Scientist: The target is the BRCT domain of DNA ligase from Rhodococcus jostii: SIPRNLEGLSIVVTGSLETFSRDQAKEAILIRGGKAAGSVSKKTAFVVVGESPGSKHDKAVELGVPVLDEDGFRRLLEGGPDAVAESGV

The starting binder is a nanobody: EVQLVESGGGVVQPGGSLRLSCAASGFVFQVQVMYWYRQAAGIERELIASIGYSGSAKYVDSVKGRFTISRDNSENTMYLQMNSLRAEDTGLYYCAKNKLSIYSSRGYHPSSEMVWGQGTLVTVSS

Numbering each chain sequentially, how does it sit?

Colleague: All the structures and binding effects here are computed, not measured. In CDR1, Val28 and Val31 rest against a target patch around Ala45. In CDR2, Tyr53 lies on the target's helical Pro81 and Asp82. CDR3 pairs its backbone with the target's Val67 and Asp69, while its Tyr103 lies against the target's Pro66, Leu68, Val84 and Ala85.

Scientist: With that as the reference, is binding lower or higher after V28S+S101A?

Colleague: Far lower, by prediction. Val28 originally touches the target's Lys43 and Ala45, and Ser101 pairs with the target's Val67 backbone. The mutant cannot be placed reliably, and neither mutation can be blamed alone.

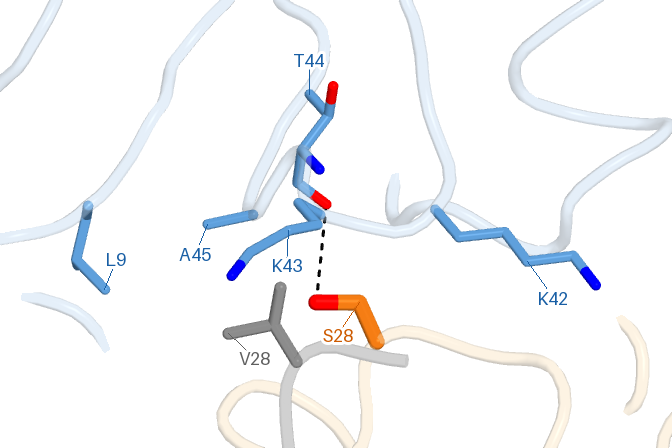
V28S near target Lys43 and Ala45, with the old side chain gray, the new one orange and target residues blue. The close-ups each come from a single predicted structure, whose polar contacts are dashed; the discussion ignores those that don't recur across predictions.

Scientist: Does S101Q+Y108F push affinity up or down?

Colleague: Up, in the model, making this the reference. Gln101 keeps the backbone bond to target Val67, while CDR3 residue 108 goes from grazing target Glu86 to grazing Ser87. The binder's Gln32 also gains contact with target Pro66. These small shifts don't show which mutation helps.

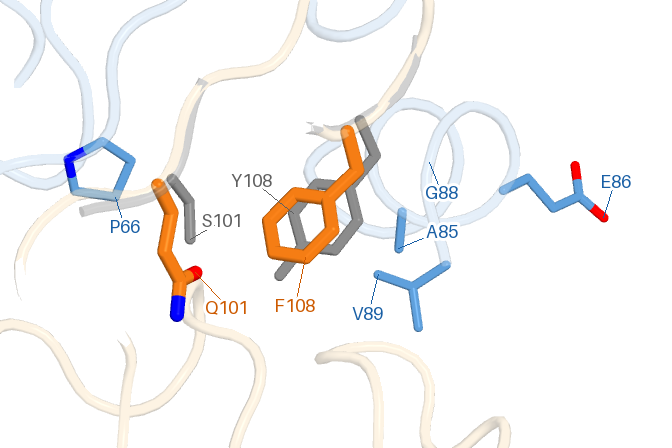
S101Q+Y108F, with target Pro66, Glu86 and Gly88.

Scientist: I need a binder at least as good as the reference. Does V28P clear that bar?

Colleague: No, it is predicted to fall far short. Valine's fit against target Lys43 and Ala45 gives way to an uncertain binding arrangement. Proline restricts the backbone and may distort CDR1.

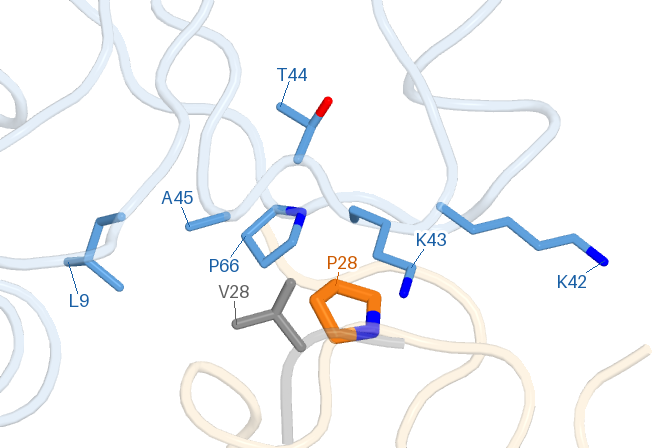
V28P beside target Lys43, Thr44 and Ala45.

Scientist: If the binder carried Y53F, would binding get stronger?

Colleague: Yes, predicted binding strengthens, and this becomes the reference. Tyrosine touches target Pro81 and Asp82, whereas phenylalanine reaches Phe46, Pro81, Val84 and Ala85. Shedding the hydroxyl probably lets the ring settle into that hydrophobic patch. The binder's Gln32 also gains a hydrogen bond to the target's Gly64 backbone.

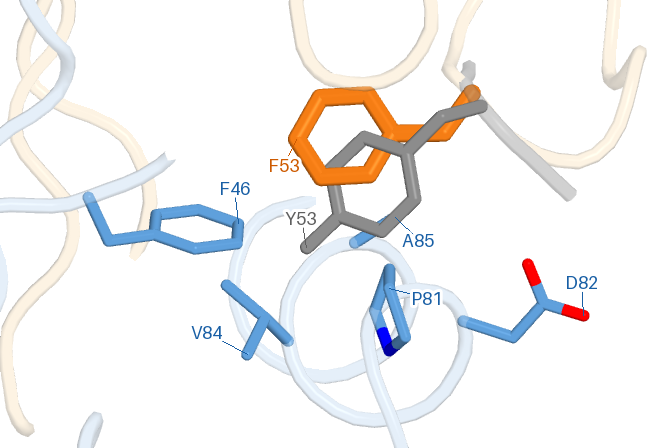
Y53F among target Phe46, Pro81, Val84 and Ala85.

Scientist: Is binding lower or higher after I102F+F108L?

Colleague: Lower, as modelled. In CDR3, Phe102 adds target Asp69 to isoleucine's contact with Val67. But Leu108 only brushes target Ala85, giving up phenylalanine's packing and backbone bond with Gly88. That loss may outweigh the gain, though the mutations aren't separated.

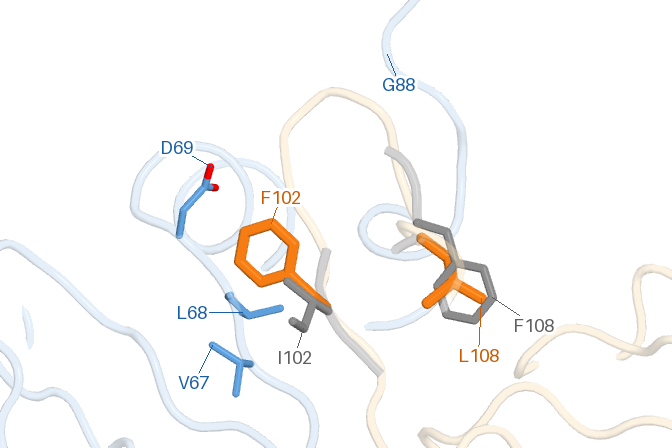
I102F+F108L, with target Val67, Asp69 and Gly88.

Scientist: What's your view on F108Y, affinity up or down?

Colleague: Down, by prediction. Tyrosine touches target Gly88 and Val89 but lacks phenylalanine's backbone bond to Gly88, and the binder's Tyr103 loses that glycine too. This reversal isolates a preference for Phe108, perhaps because the hydroxyl shifts the loop against the target's tail.

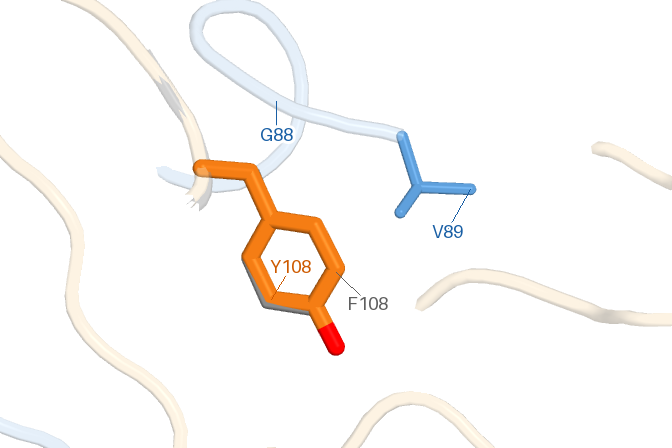
F108Y beside target Gly88 and Val89.

Scientist: Does V28D at least match the reference?

Colleague: No, its computed binding falls far short. Valine rests on target Lys43 and Ala45, while aspartate merely skims the stretch from Lys42 to Ala45. Nearby lysines make an acid look attractive, but this spot seems to need nonpolar packing.

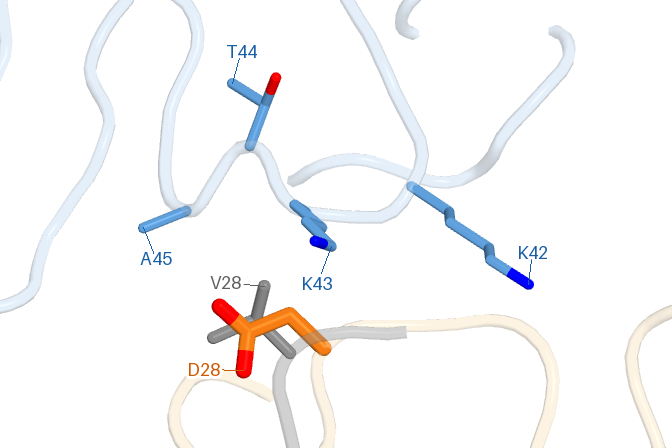
V28D near target Lys42, Lys43 and Ala45.

Scientist: Would Q101Y strengthen binding?

Colleague: No, it is expected to weaken it greatly. The backbone bond to target Val67 survives and the ring adds contact with Pro66, but the binder's Tyr103 and Phe108 both lose their packing on target Gly88. Accommodating the ring may displace the rest of CDR3.

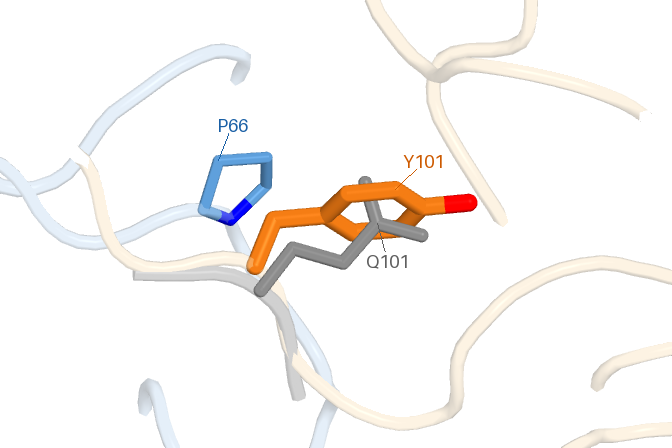
Q101Y beside target Pro66.

Scientist: Is binding lower or higher with V31I+K97Y?

Colleague: Much lower in the prediction. Val31 nestles against target Ala45, Phe46 and Pro81, while CDR3's Lys97 hardly reaches target Gly64. Extra bulk could disturb either site, but the mutant has no dependable bound structure to check.

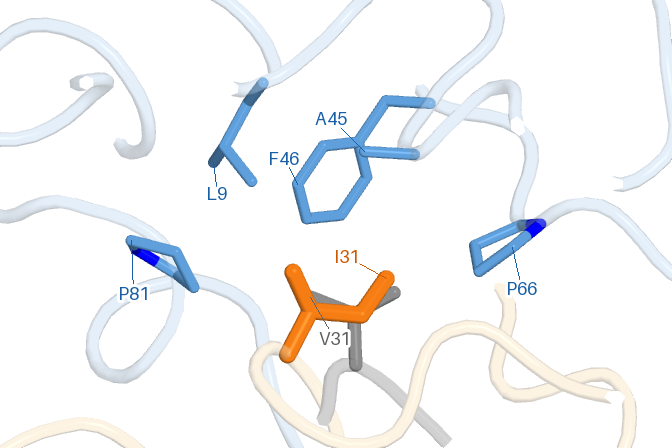
V31I among target Ala45, Phe46 and Pro81.

Scientist: Which way does F53L move affinity?

Colleague: Up, as computed, so this is the new reference. Leucine keeps target Pro81 and Ala85 but gives up Phe46 and Val84. Meanwhile the binder's Val33 and Lys58 gain contact with target Val89, Lys58 also hydrogen-bonding to its backbone. A smaller hydrophobic side chain may let neighboring parts of the binder seat better.

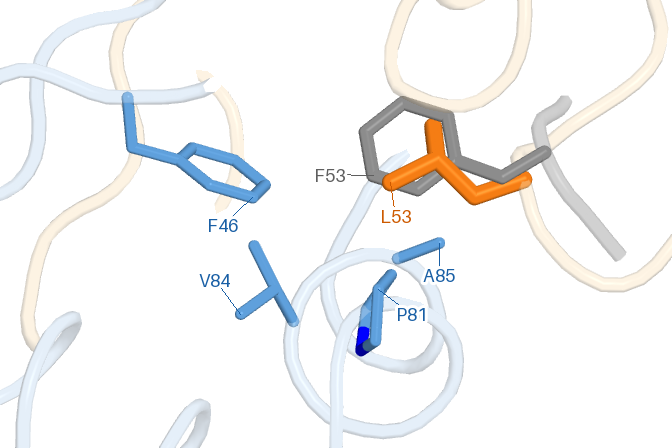
F53L among target Phe46, Pro81, Val84 and Ala85.

Scientist: Is S104T at least as good as that reference?

Colleague: Yes, it is predicted to match it, though it isn't carried forward. In CDR3, Ser104 grazes target Asp69 and Arg75. Threonine sits more closely against Asp69, with no evident benefit.

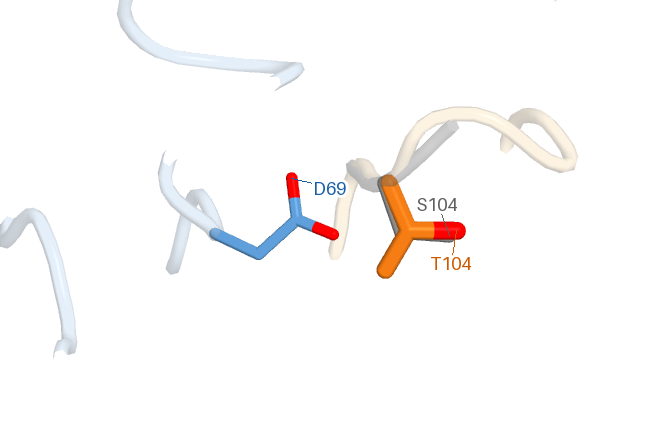
S104T beside target Asp69.

Scientist: Would binding get stronger with K97Q+S104H?

Colleague: No, modelled binding weakens sharply. Gln97 loses lysine's faint touch on target Gly64, while His104 meets target Asp69 and bonds through its backbone to Arg75. The binder's Val31 shifts from target Pro81 to Pro66. Both mutants replacing Lys97 fare badly, so it may support the loops, but neither isolates it.

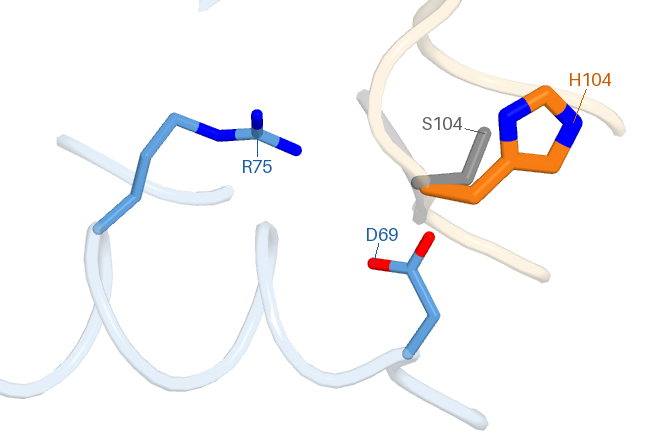
S104H with target Asp69 and Arg75.

Scientist: Is binding lower or higher after S56R?

Colleague: Neither; the prediction is essentially the same, and the reference stays. In CDR2, Ser56 has no lasting target contact. Arginine reaches target Val89, but the binder's Lys58 loses its hydrogen bond there, possibly an even trade.

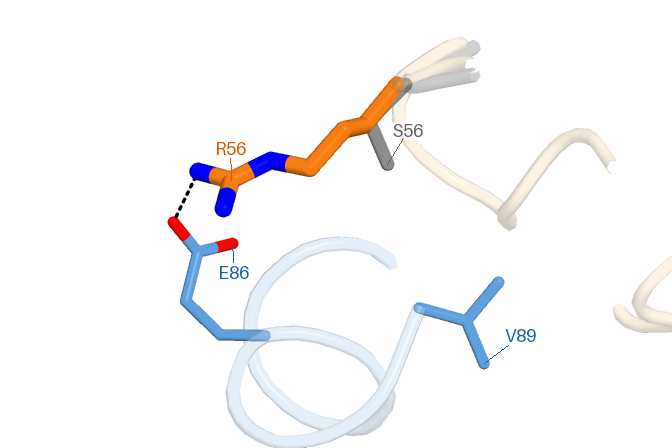
S56R near target Glu86 and Val89.

Scientist: I'd welcome your opinion on S54R: up or down?

Colleague: Down, in the model. CDR2's Ser54 touches target Asp82 and hydrogen-bonds to Glu86, and arginine keeps only the Asp82 contact. A complementary charge apparently cannot replace a short, well-placed hydrogen bond.

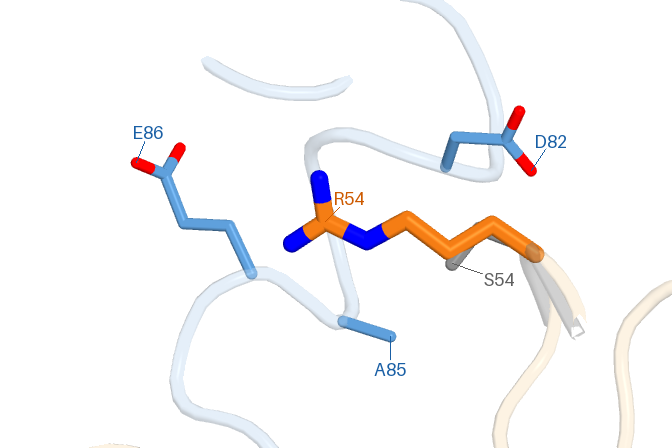
S54R near target Asp82 and Glu86.

Scientist: Does L100Y meet the reference's standard?

Colleague: No, it is expected to fall short. In CDR3, leucine touches target Val61 and Gly64, while tyrosine retains only Val61. The binder's Val31 also trades target Pro81 for Pro66, suggesting that the ring disturbs the fit nearby.

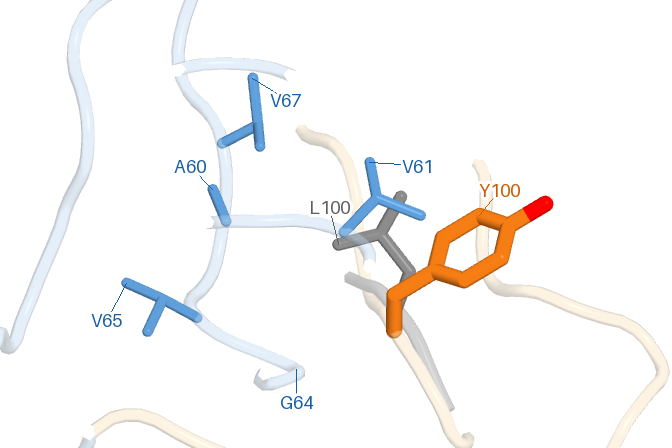
L100Y near target Val61 and Gly64.

Scientist: If the binder carried Q32F+G107S, would it bind more strongly?

Colleague: No, far more weakly, by prediction. Phe32 keeps target Pro66 but cannot make glutamine's hydrogen bond to Gly64. In CDR3, Ser107 loses glycine's slight touch on target Ser87, and the binder's Val33 contact and Lys58 bond with target Val89 disappear. Either the lost glutamine bond or reduced loop flexibility could be responsible.

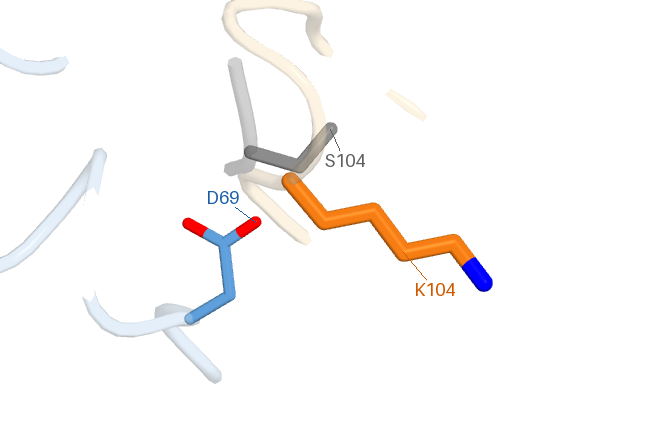
S104K beside target Asp69.

Scientist: Is the reference's binding lower or higher after S54Y?

Colleague: Lower, as computed. Tyrosine lies against target Pro81 and Asp82 but loses serine's bond to Glu86, and the binder's Val31 leaves Pro81. As with arginine, a larger side chain seems a poor exchange for that bond.

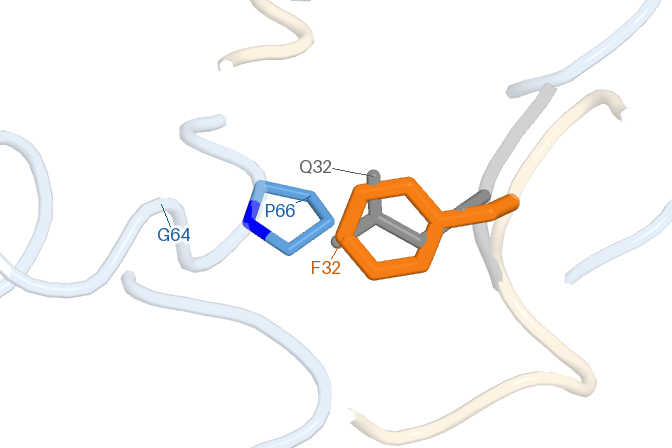
Q32F near target Gly64 and Pro66.



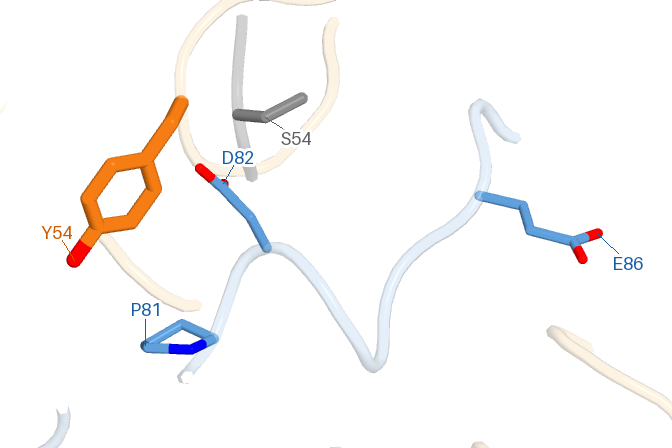
S54Y near target Pro81, Asp82 and Glu86.

Scientist: And does S104K push affinity up or down?

Colleague: Neither direction, the model suggests, so serine stays. Lysine rests on target Asp69, which serine only grazes, and the binder's Ile102 gains contact with target Val67. As with threonine, closer contact brings no evident reward.

Scientist: Which design comes out best overall?

Colleague: The one carrying Y53L+S101Q+Y108F, predicted to bind far better than the start, with a confidently modelled interface: EVQLVESGGGVVQPGGSLRLSCAASGFVFQVQVMYWYRQAAGIERELIASIGLSGSAKYVDSVKGRFTISRDNSENTMYLQMNSLRAEDTGLYYCAKNKLQIYSSRGFHPSSEMVWGQGTLVTVSS

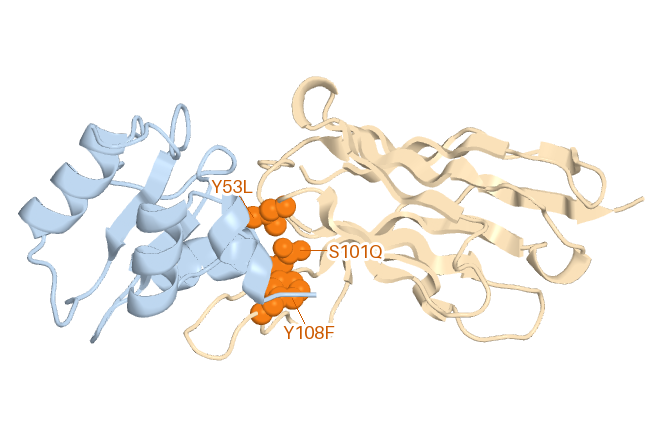
The final complex, with the target pale blue, the binder pale orange and the side chains changed by Y53L+S101Q+Y108F as orange spheres.

Scientist: So what does this target want from a binder?

Colleague: The predictions favor a CDR3 whose Gln101 and Tyr103 pair with the backbone of target Val67 and Asp69, surrounded by well-fitted hydrophobic side chains. Those are Val28 and Val31 by target Ala45, Leu53 on target Pro81 and Ala85, Leu100 on target Val61, and Phe108 on the target's tail. They also favor keeping the hydrogen bonds from the binder's Gln32, Ser54 and Lys58 to target Gly64, Glu86 and Val89, respectively.

Binder positions 56 and 104 tolerate the single mutations tried, without gain. The predictions disfavor proline or aspartate at 28, bulky residues at 54, and tyrosine at 53, 100, 101 or 108. An added contact or a matching charge seems worth little if it unsettles the rest of the interface.